Antibody mutations against a Prevotellaceae tetratricopeptide repeat protein

The target is a tetratricopeptide repeat-containing protein from Prevotellaceae, possibly a single domain of it.

Target sequence: MKSEKFASAQEWYEKGNAFRKESKWHEAINCYIRAIELDPDSPAVEAKRMLDDIMAFYCKDMYNP

Starting antibody Fv: VH: EVQLVESGGGLVQPGGSLRLSCAASGFTINGHTIHWVRQAPGKGLEWVASIRHRVEFDSYADSVKGRFTISADTSKNTAYLQMNSLRAEDTAVYYCARALRSRRSGSSSNPLDYWGQGTLVTVSS VL: DIQMTQSPSSLSASVGDRVTITCRASQSVHDDRLAWYQQKPGKAPKLLIYSASTLQSGVPSRFSGSRSGTDFTLTISSLQPEDFATYYCQQQTRALQLTFGQGTKVELK

The two are predicted to dock like this:
Amino acid sequence: MKSEKFASAQEWYEKGNAFRKESKWHEAINCYIRAIELDPDSPAVEAKRMLDDIMAFYCKDMYNP
Amino acid sequence: EVQLVESGGGLVQPGGSLRLSCAASGFTINGHTIHWVRQAPGKGLEWVASIRHRVEFDSYADSVKGRFTISADTSKNTAYLQMNSLRAEDTAVYYCARALRSRRSGSSSNPLDYWGQGTLVTVSS
Amino acid sequence: DIQMTQSPSSLSASVGDRVTITCRASQSVHDDRLAWYQQKPGKAPKLLIYSASTLQSGVPSRFSGSRSGTDFTLTISSLQPEDFATYYCQQQTRALQLTFGQGTKVELK
């Protein structure tokens, strides 16, 4: 993959959304982190929180019966 | 002052389509998750779909995936449920409901604190 | 795939009775993800309790919720005439994914 240095917060957020809709959750989280670093008020803050909830709930149920 | 008003229900043949509306007042829908919950006659509650419009996050019950689409129009403060390829088992009263905002990551609950009155969808030949 | 099984499916009770309804989760769930609703015929459901034990504003104190393991309990300490209704538990399995129990009808004896 090409370097994505200097992409805007909005571009990172949109890429994160695309990965999330494909169920590529770790890739989505990484994109949201990059968006948040560039803009702490990005909608990626809430999007990441929601996706973290999915991932934490899934991991808890799978590994902590 | 918080209100949700469903509309668009009616009688439709199997294979047909309907669009339900959920008009919100007393709050901004973009600030909340909106849910559709249905109840077949004499039966219990069944979650159908949810939208958190601000972050383009939506979710569907397996029974409706690929047939139903939830959406929102913030300029009209209204959520929608587009229902395609309707089946007899989709016959139900359809409620829209608002969730309380999540207070923190990883432990959010999704209680439905305000509900509309419901709109009846009947799928029958 | 988390399922919520309510028991009993129905019960008959008199005004003043203590009523207990149980909702069992098929897997371990966090307390924050369990809510209880009341529904009267022809009406939309009404939120009673969220986060397993937190009473919604405006709900009488005779309603309470608790947990023991994977069993969540709604208790009505002294049943009133307006409490004859159907009760549902509900949980969130993932962000934006909800599951309801099948309901418990409380009827006048």
């Amino acid at each position: 993959m090409k370097s994505e240095k200097f992409a805007s917060a909005q571009e990172w957020y949109e890429k994160g959304n695309a990965f999330r809709k494909e169920s590529k959750w770790h890739e989505a989280i990484n994109c949201y982190i990059r968006a948040i670093e560039l803009d702490p008020d990005s909608p990626a803050v809430e999007a990441k929180r929601m996706l973290d909830d999915i991932m934490a709930f899934y991991c808890k149920d799978m590994y902590n019966p | 002052e918080v209100q949700l008003v469903e509309s668009g229900g009616g009688l439709v043949q199997p294979g047909g389509s309907l669009r339900l509306s959920c008009a919100a007042s007393g709050f901004t829908i973009n600030g909340h998750t909106i849910h559709w919950v249905r109840q077949a006659p004499g039966k219990g509650l069944e979650w159908v779909a949810s939208i958190r419009h601000r972050v383009e996050f939506d979710s569907y019950a397996d029974s409706v995936k690929g047939r139903f689409t939830i959406s929102a129009d913030t300029s009209k403060n209204t959520a929608y449920l587009q229902m395609n390829s309707l089946r007899a088992e989709d016959t139900a009263v359809y409620y829209c409901a608002r969730a309380l905002r999540s207070r923190r990551s990883g432990s959010s609950s999704n209680p439905l604190d305000y509900w509309g009155q419901g709109t009846l969808v009947t799928v029958s030949s | 795939d988390i399922q919520m099984t309510q028991s009993p499916s129905s019960l008959s009770a008199s005004v003043g009775d203590r009523v207990t309804i149980t909702c069992r989760a098929s897997q371990s769930v966090h307390d924050d993800r369990l809510a209880w609703y009341q529904q009267k015929p022809g009406k939309a459901p009404k939120l009673l309790i969220y986060s397993a034990s937190t009473l919604q504003s405006g709900v009488p104190s005779r309603f309470s919720g608790s947990r023991s393991g994977t069993d969540f309990t709604l208790t009505i300490s002294s049943l009133q005439p307006e409490d004859f209704a159907t009760y549902y538990c509900q949980q969130q399995t993932r962000a934006l994914q909800l599951t309801f129990g099948q309901g418990t009808k409380v009827e006048l004896k």

The site is mostly helical and includes target Y13, R20, K21, P43, E46, A47, M50, D53, I54, F57 and Y58. Numbering runs sequentially along each chain. All structures and outcomes here are computed, not measured. Each variant is built on, and compared with, the working design, meaning the best so far.

Q: Is heavy-chain R52L+E56D a predicted gain, a loss or neutral for binding?

A: Neutral, so neither mutation is kept. In CDR-H2, L52 still touches target M50 but gives up arginine's salt bridge to target E46. The shorter D56 retains both the backbone hydrogen bond to target R20 and the salt bridge to target K21.

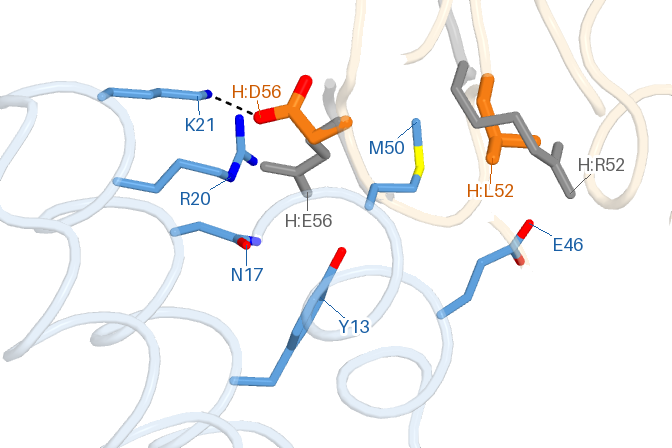
Heavy-chain R52L+E56D near target R20, K21, E46 and M50, with old side chains gray, new ones orange and target residues blue. Each close-up shows one of several predicted models, with close polar atoms joined by dashes; a bond that most other predictions lack is treated as absent in the text.

Q: Should I expect heavy-chain V55F to leave binding intact or change it?

A: Expect a change for the worse. V55 in CDR-H2 rests against target P43, E46 and A47, while its backbone hydrogen-bonds to target Y13 and R20. The variant cannot be placed reliably, and the ring may be too bulky here.

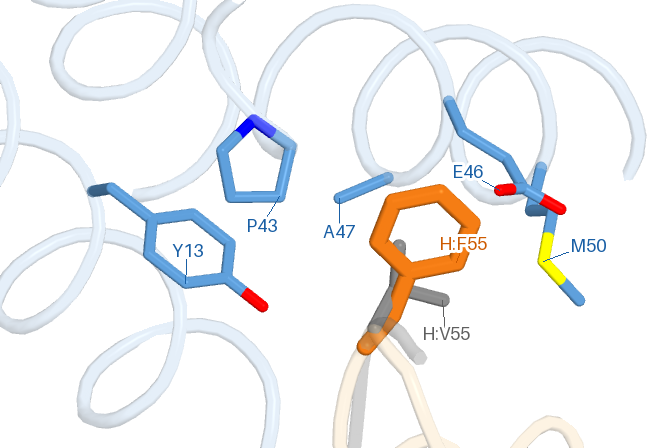
Heavy-chain V55F, laid onto the earlier pose, near target P43, E46 and A47.

Q: Is heavy-chain S105Q+G106H predicted to bind better, worse or the same?

A: About the same, and the pair is dropped. In CDR-H3, S105 only grazes target R49 and G106 makes no lasting contact. Neither replacement engages the target consistently.

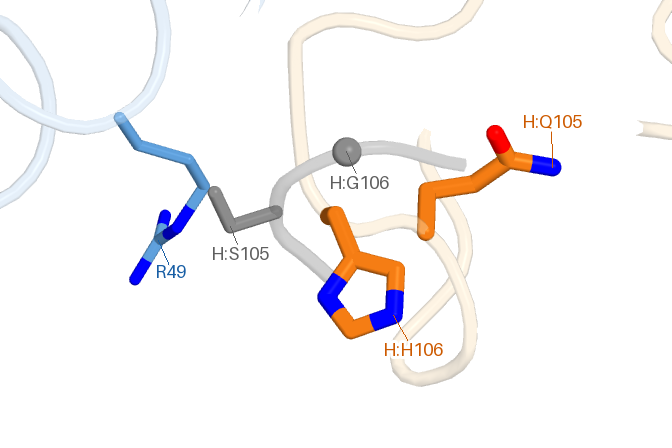
Heavy-chain S105Q+G106H near target R49, with the old binder laid onto the new pose.

Q: Does heavy-chain V55A bind less or more avidly in the model?

A: Less avidly, and its placement is uncertain. Alanine probably leaves unfilled the space valine occupies against target P43, E46 and A47.

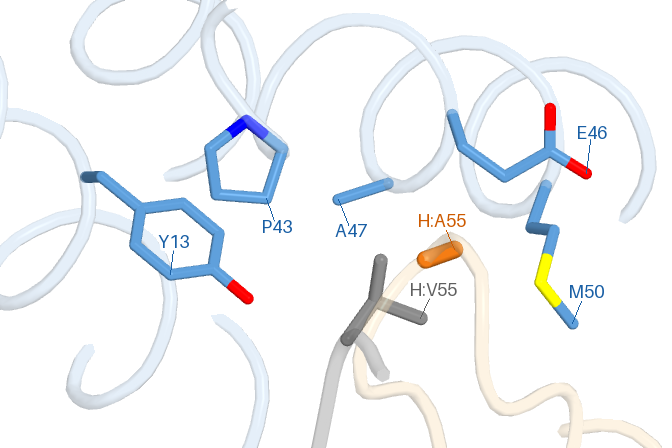
Heavy-chain V55A near target P43, E46 and A47.

Q: Would you label heavy-chain V55I a predicted gain, a loss or neutral?

A: Neutral, though its position on the target is doubtful, and valine stays. Isoleucine is branched like valine and just one carbon larger, which suggests that this spot prefers roughly that size and shape.

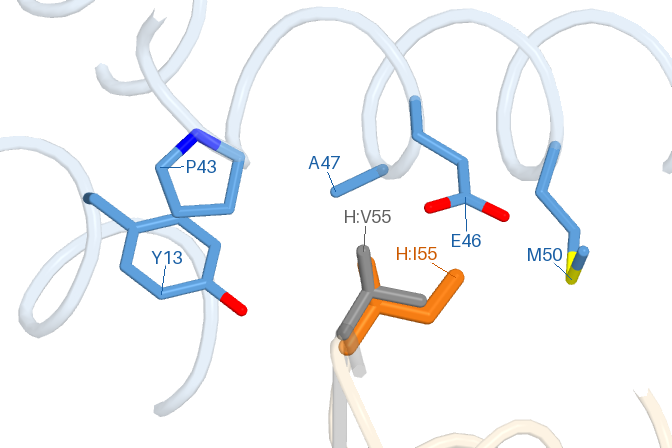
Heavy-chain V55I near target P43, E46 and A47.

Q: Should I expect heavy-chain E56D + light-chain R94Y to change binding?

A: Yes, for the better in the prediction, and this becomes the working design. Heavy-chain D56 keeps the glutamate's contacts. In CDR-L3, Y94 lies against target I54 and F57, as arginine did, and also reaches target D53. A ring plausibly suits this largely hydrophobic patch, although the tyrosine is not tested alone. The gain comes despite lost contacts from heavy-chain V55 to target Y13, light-chain R33 to target D53 and light-chain A95 to target M50.

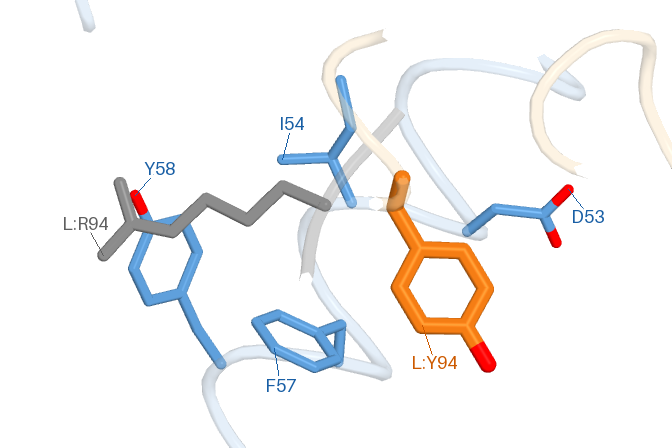
Light-chain R94Y near target D53, I54, F57 and Y58.

Q: Is light-chain H30N+T93I computed to be better, worse or the same for binding?

A: Far better, and both mutations carry forward. Neither original residue holds a steady contact. Now N30 in CDR-L1 hydrogen-bonds to target D53, and I93 in CDR-L3 sets a hydrophobic side chain against target F57. Heavy-chain V55 regains target Y13 and P43, while heavy-chain F57 trades target I54 for A47. This variant cannot divide the credit between the two mutations.

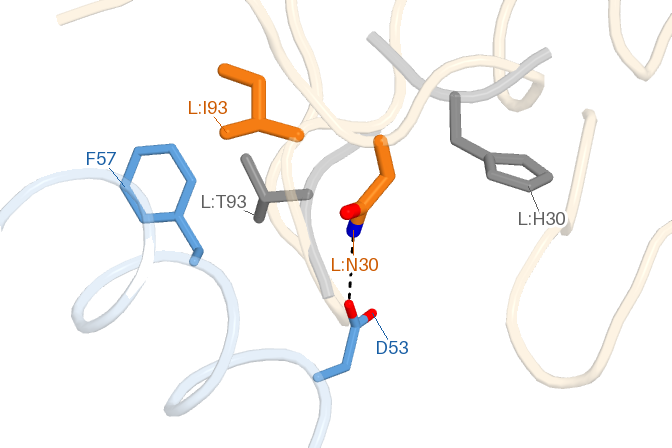
Light-chain H30N+T93I near target D53 and F57, with the old binder laid onto the new pose.

Q: Is heavy-chain R54Y predicted to bind less or more avidly?

A: More avidly, so it joins the working design. In CDR-H2, R54 touches target P43 and forms a salt bridge with target E46, whereas Y54 keeps only the proline contact. Aromatic rings often sit well against proline, but the contacts alone do not explain the gain.

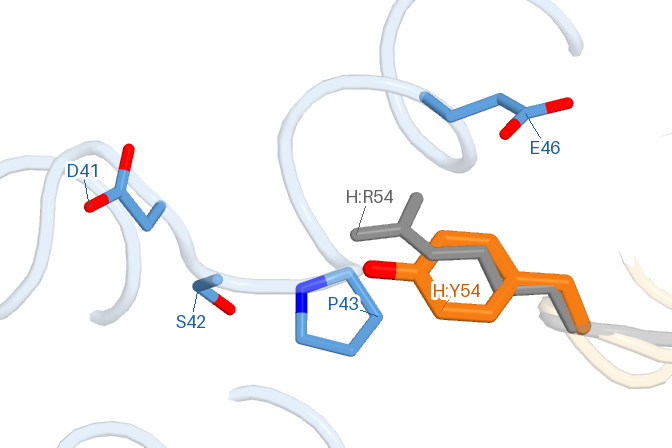
Heavy-chain R54Y near target D41, P43 and E46.

Q: Is heavy-chain F57Y+S108G a gain, a loss or neutral for modelled binding?

A: A large loss. In CDR-H2, Y57 keeps phenylalanine's contacts with target R20, A47 and M50 and adds hydrogen bonds to the backbone of target A47 and L51. Position 108 in CDR-H3 stays clear of the target. Heavy-chain V55 shifts from target P43 to M50, and light-chain Y94 loses target D53. The hydroxyl may push the interface out of register, or glycine may loosen its loop.

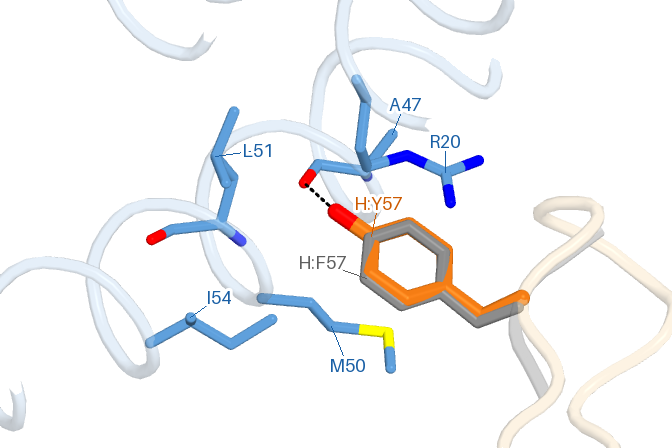
Heavy-chain F57Y near target R20, A47, M50 and L51.

Q: Should I expect heavy-chain R52F to preserve binding or alter it?

A: Expect it to worsen. F52 touches target E46 and M50 but cannot form arginine's salt bridge with E46. Since leucine was tolerated alongside E56D in the starting design, the ring's shape may matter as well as the missing charge.

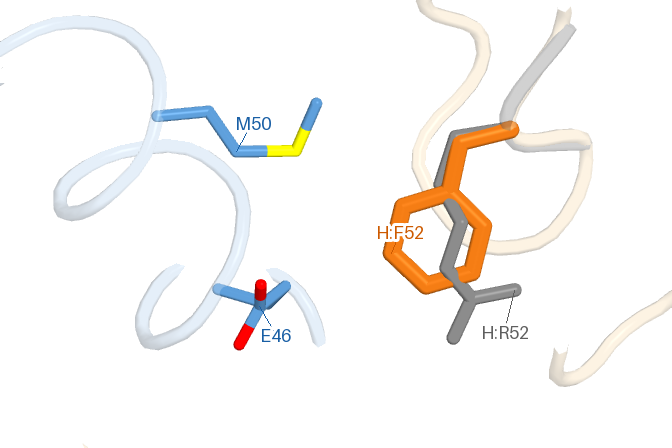
Heavy-chain R52F near target E46 and M50.

Q: Does heavy-chain D56S+F57D come out better, worse or the same in predicted binding?

A: Far worse, with no dependable placement. Serine removes the charge that pairs with target K21, and aspartate puts a charge where a ring lay against target R20, A47 and M50. Either could be responsible.

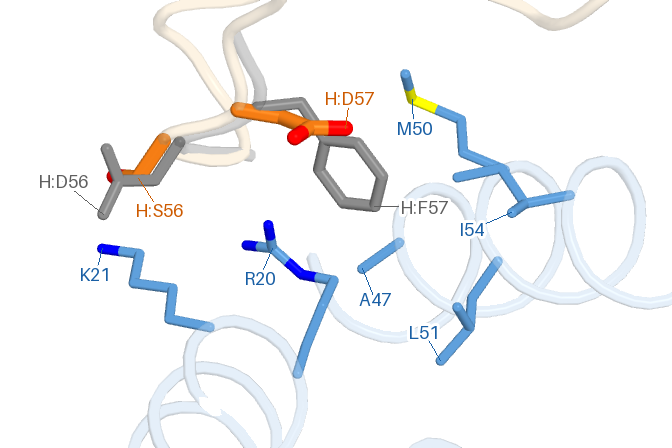
Heavy-chain D56S+F57D, laid onto the earlier pose, near target R20, K21, A47 and M50.

Q: Is heavy-chain S108T + light-chain R33Y expected to bind less or more avidly?

A: Less avidly. Unlike the serine, heavy-chain T108 reaches the target, touching R49 and M50 and hydrogen-bonding to D53. In CDR-L1, Y33 offers target D53 only a hydrogen bond where arginine made a salt bridge. The lost charge pairing may outweigh the new contacts.

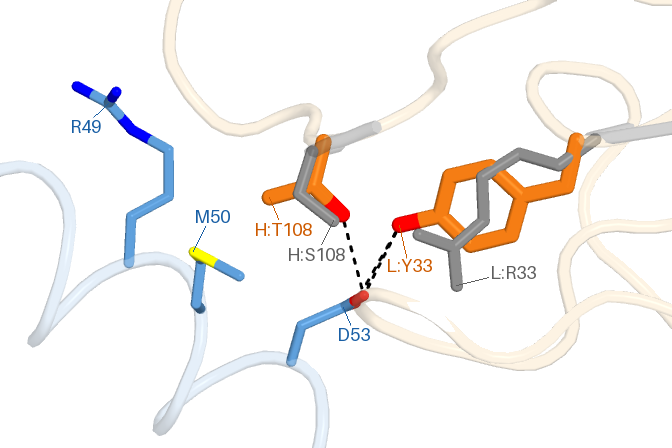
Heavy-chain S108T + light-chain R33Y near target R49, M50 and D53.

Q: Would you label heavy-chain V55W+F57D a computed gain, a loss or neutral?

A: A large loss, and the model cannot settle on a pose. Tryptophan probably crowds valine's place by target P43 and A47, while aspartate again removes the ring beside target M50. Their separate costs are unknown.

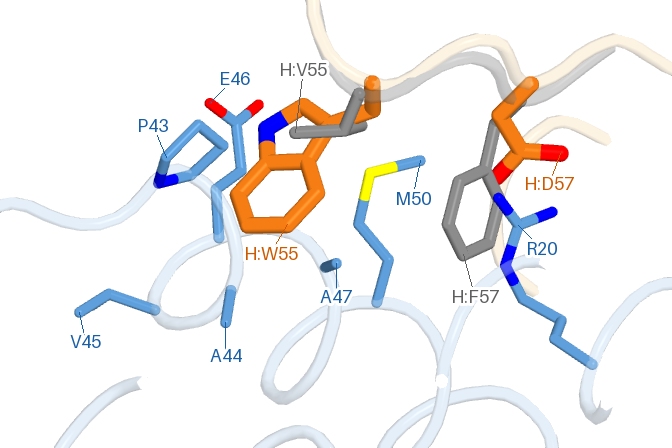
Heavy-chain V55W+F57D, laid onto the earlier pose, near target R20, P43, A47 and M50.

Q: Should I expect light-chain I93S to leave binding intact or change it?

A: Expect it to be much worse. The small, polar serine loses isoleucine's contact with target F57. Light-chain A95 gains target I54 but loses M50 and its backbone hydrogen bond to D53, and heavy-chain F57 leaves target A47. This single mutation suggests that I93 steadies the wider interface.

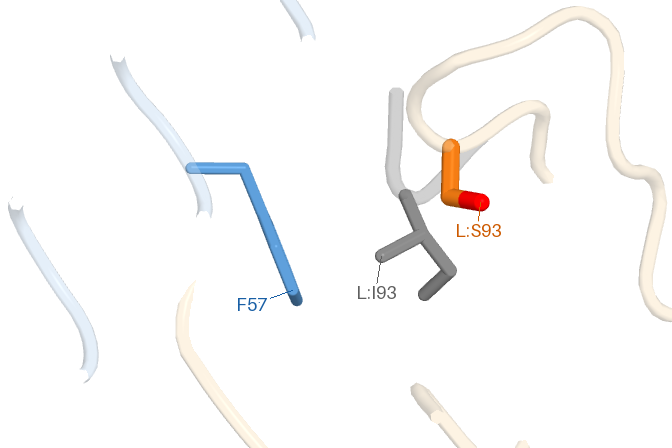
Light-chain I93S near target F57.

Q: Is heavy-chain R52L + light-chain Y94R predicted to bind better, worse or the same?

A: Far worse, with an unreliable pose. Leucine cannot form the salt bridge to target E46. Arginine replaces a tyrosine that by now touches target D53, I54, F57 and Y58 and hydrogen-bonds to Y58. The earlier tolerance of R52L points toward the lost tyrosine, though the background has since changed.

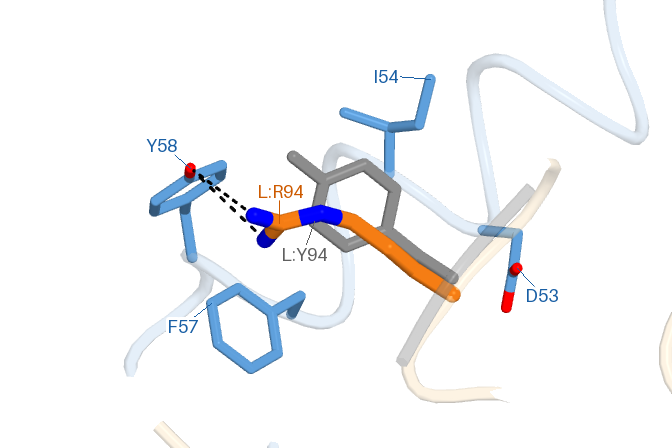
Light-chain Y94R near target D53, I54, F57 and Y58.

The best design overall carries heavy-chain R54Y+E56D and light-chain H30N+T93I+R94Y. It is predicted to bind far better than the start, with moderate confidence in its interface.

Final sequence: VH: EVQLVESGGGLVQPGGSLRLSCAASGFTINGHTIHWVRQAPGKGLEWVASIRHYVDFDSYADSVKGRFTISADTSKNTAYLQMNSLRAEDTAVYYCARALRSRRSGSSSNPLDYWGQGTLVTVSS VL: DIQMTQSPSSLSASVGDRVTITCRASQSVNDDRLAWYQQKPGKAPKLLIYSASTLQSGVPSRFSGSRSGTDFTLTISSLQPEDFATYYCQQQIYALQLTFGQGTKVELK

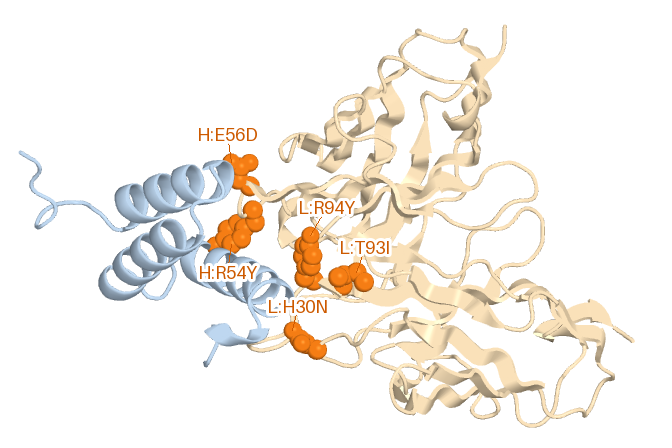
The whole final complex, with the target pale blue, the binder pale orange and side chains that differ from the start as orange spheres.

For this target, the predictions favor hydrophobic cover from CDR-L3 and CDR-H2. Light-chain I93 and aromatic Y94 meet target F57, with Y94 extending to I54 and Y58. Heavy-chain Y54 meets target P43, compact V55 fits by P43 and A47, and heavy-chain F57 joins light-chain A95 and L96 around target M50. Charged partners complete the interface: heavy-chain R52 for target E46, an acid at heavy-chain 56 for target K21, and light-chain R33 for target D53.

The predictions disfavor alanine or large rings at heavy-chain 55, phenylalanine at heavy-chain 52 and serine at light-chain 93. Replacing heavy-chain F57, light-chain R33 or light-chain Y94 also looks risky, although those changes are seen only in pairs. Extra hydrogen bonds or CDR-H3 contacts do not by themselves signal a better design.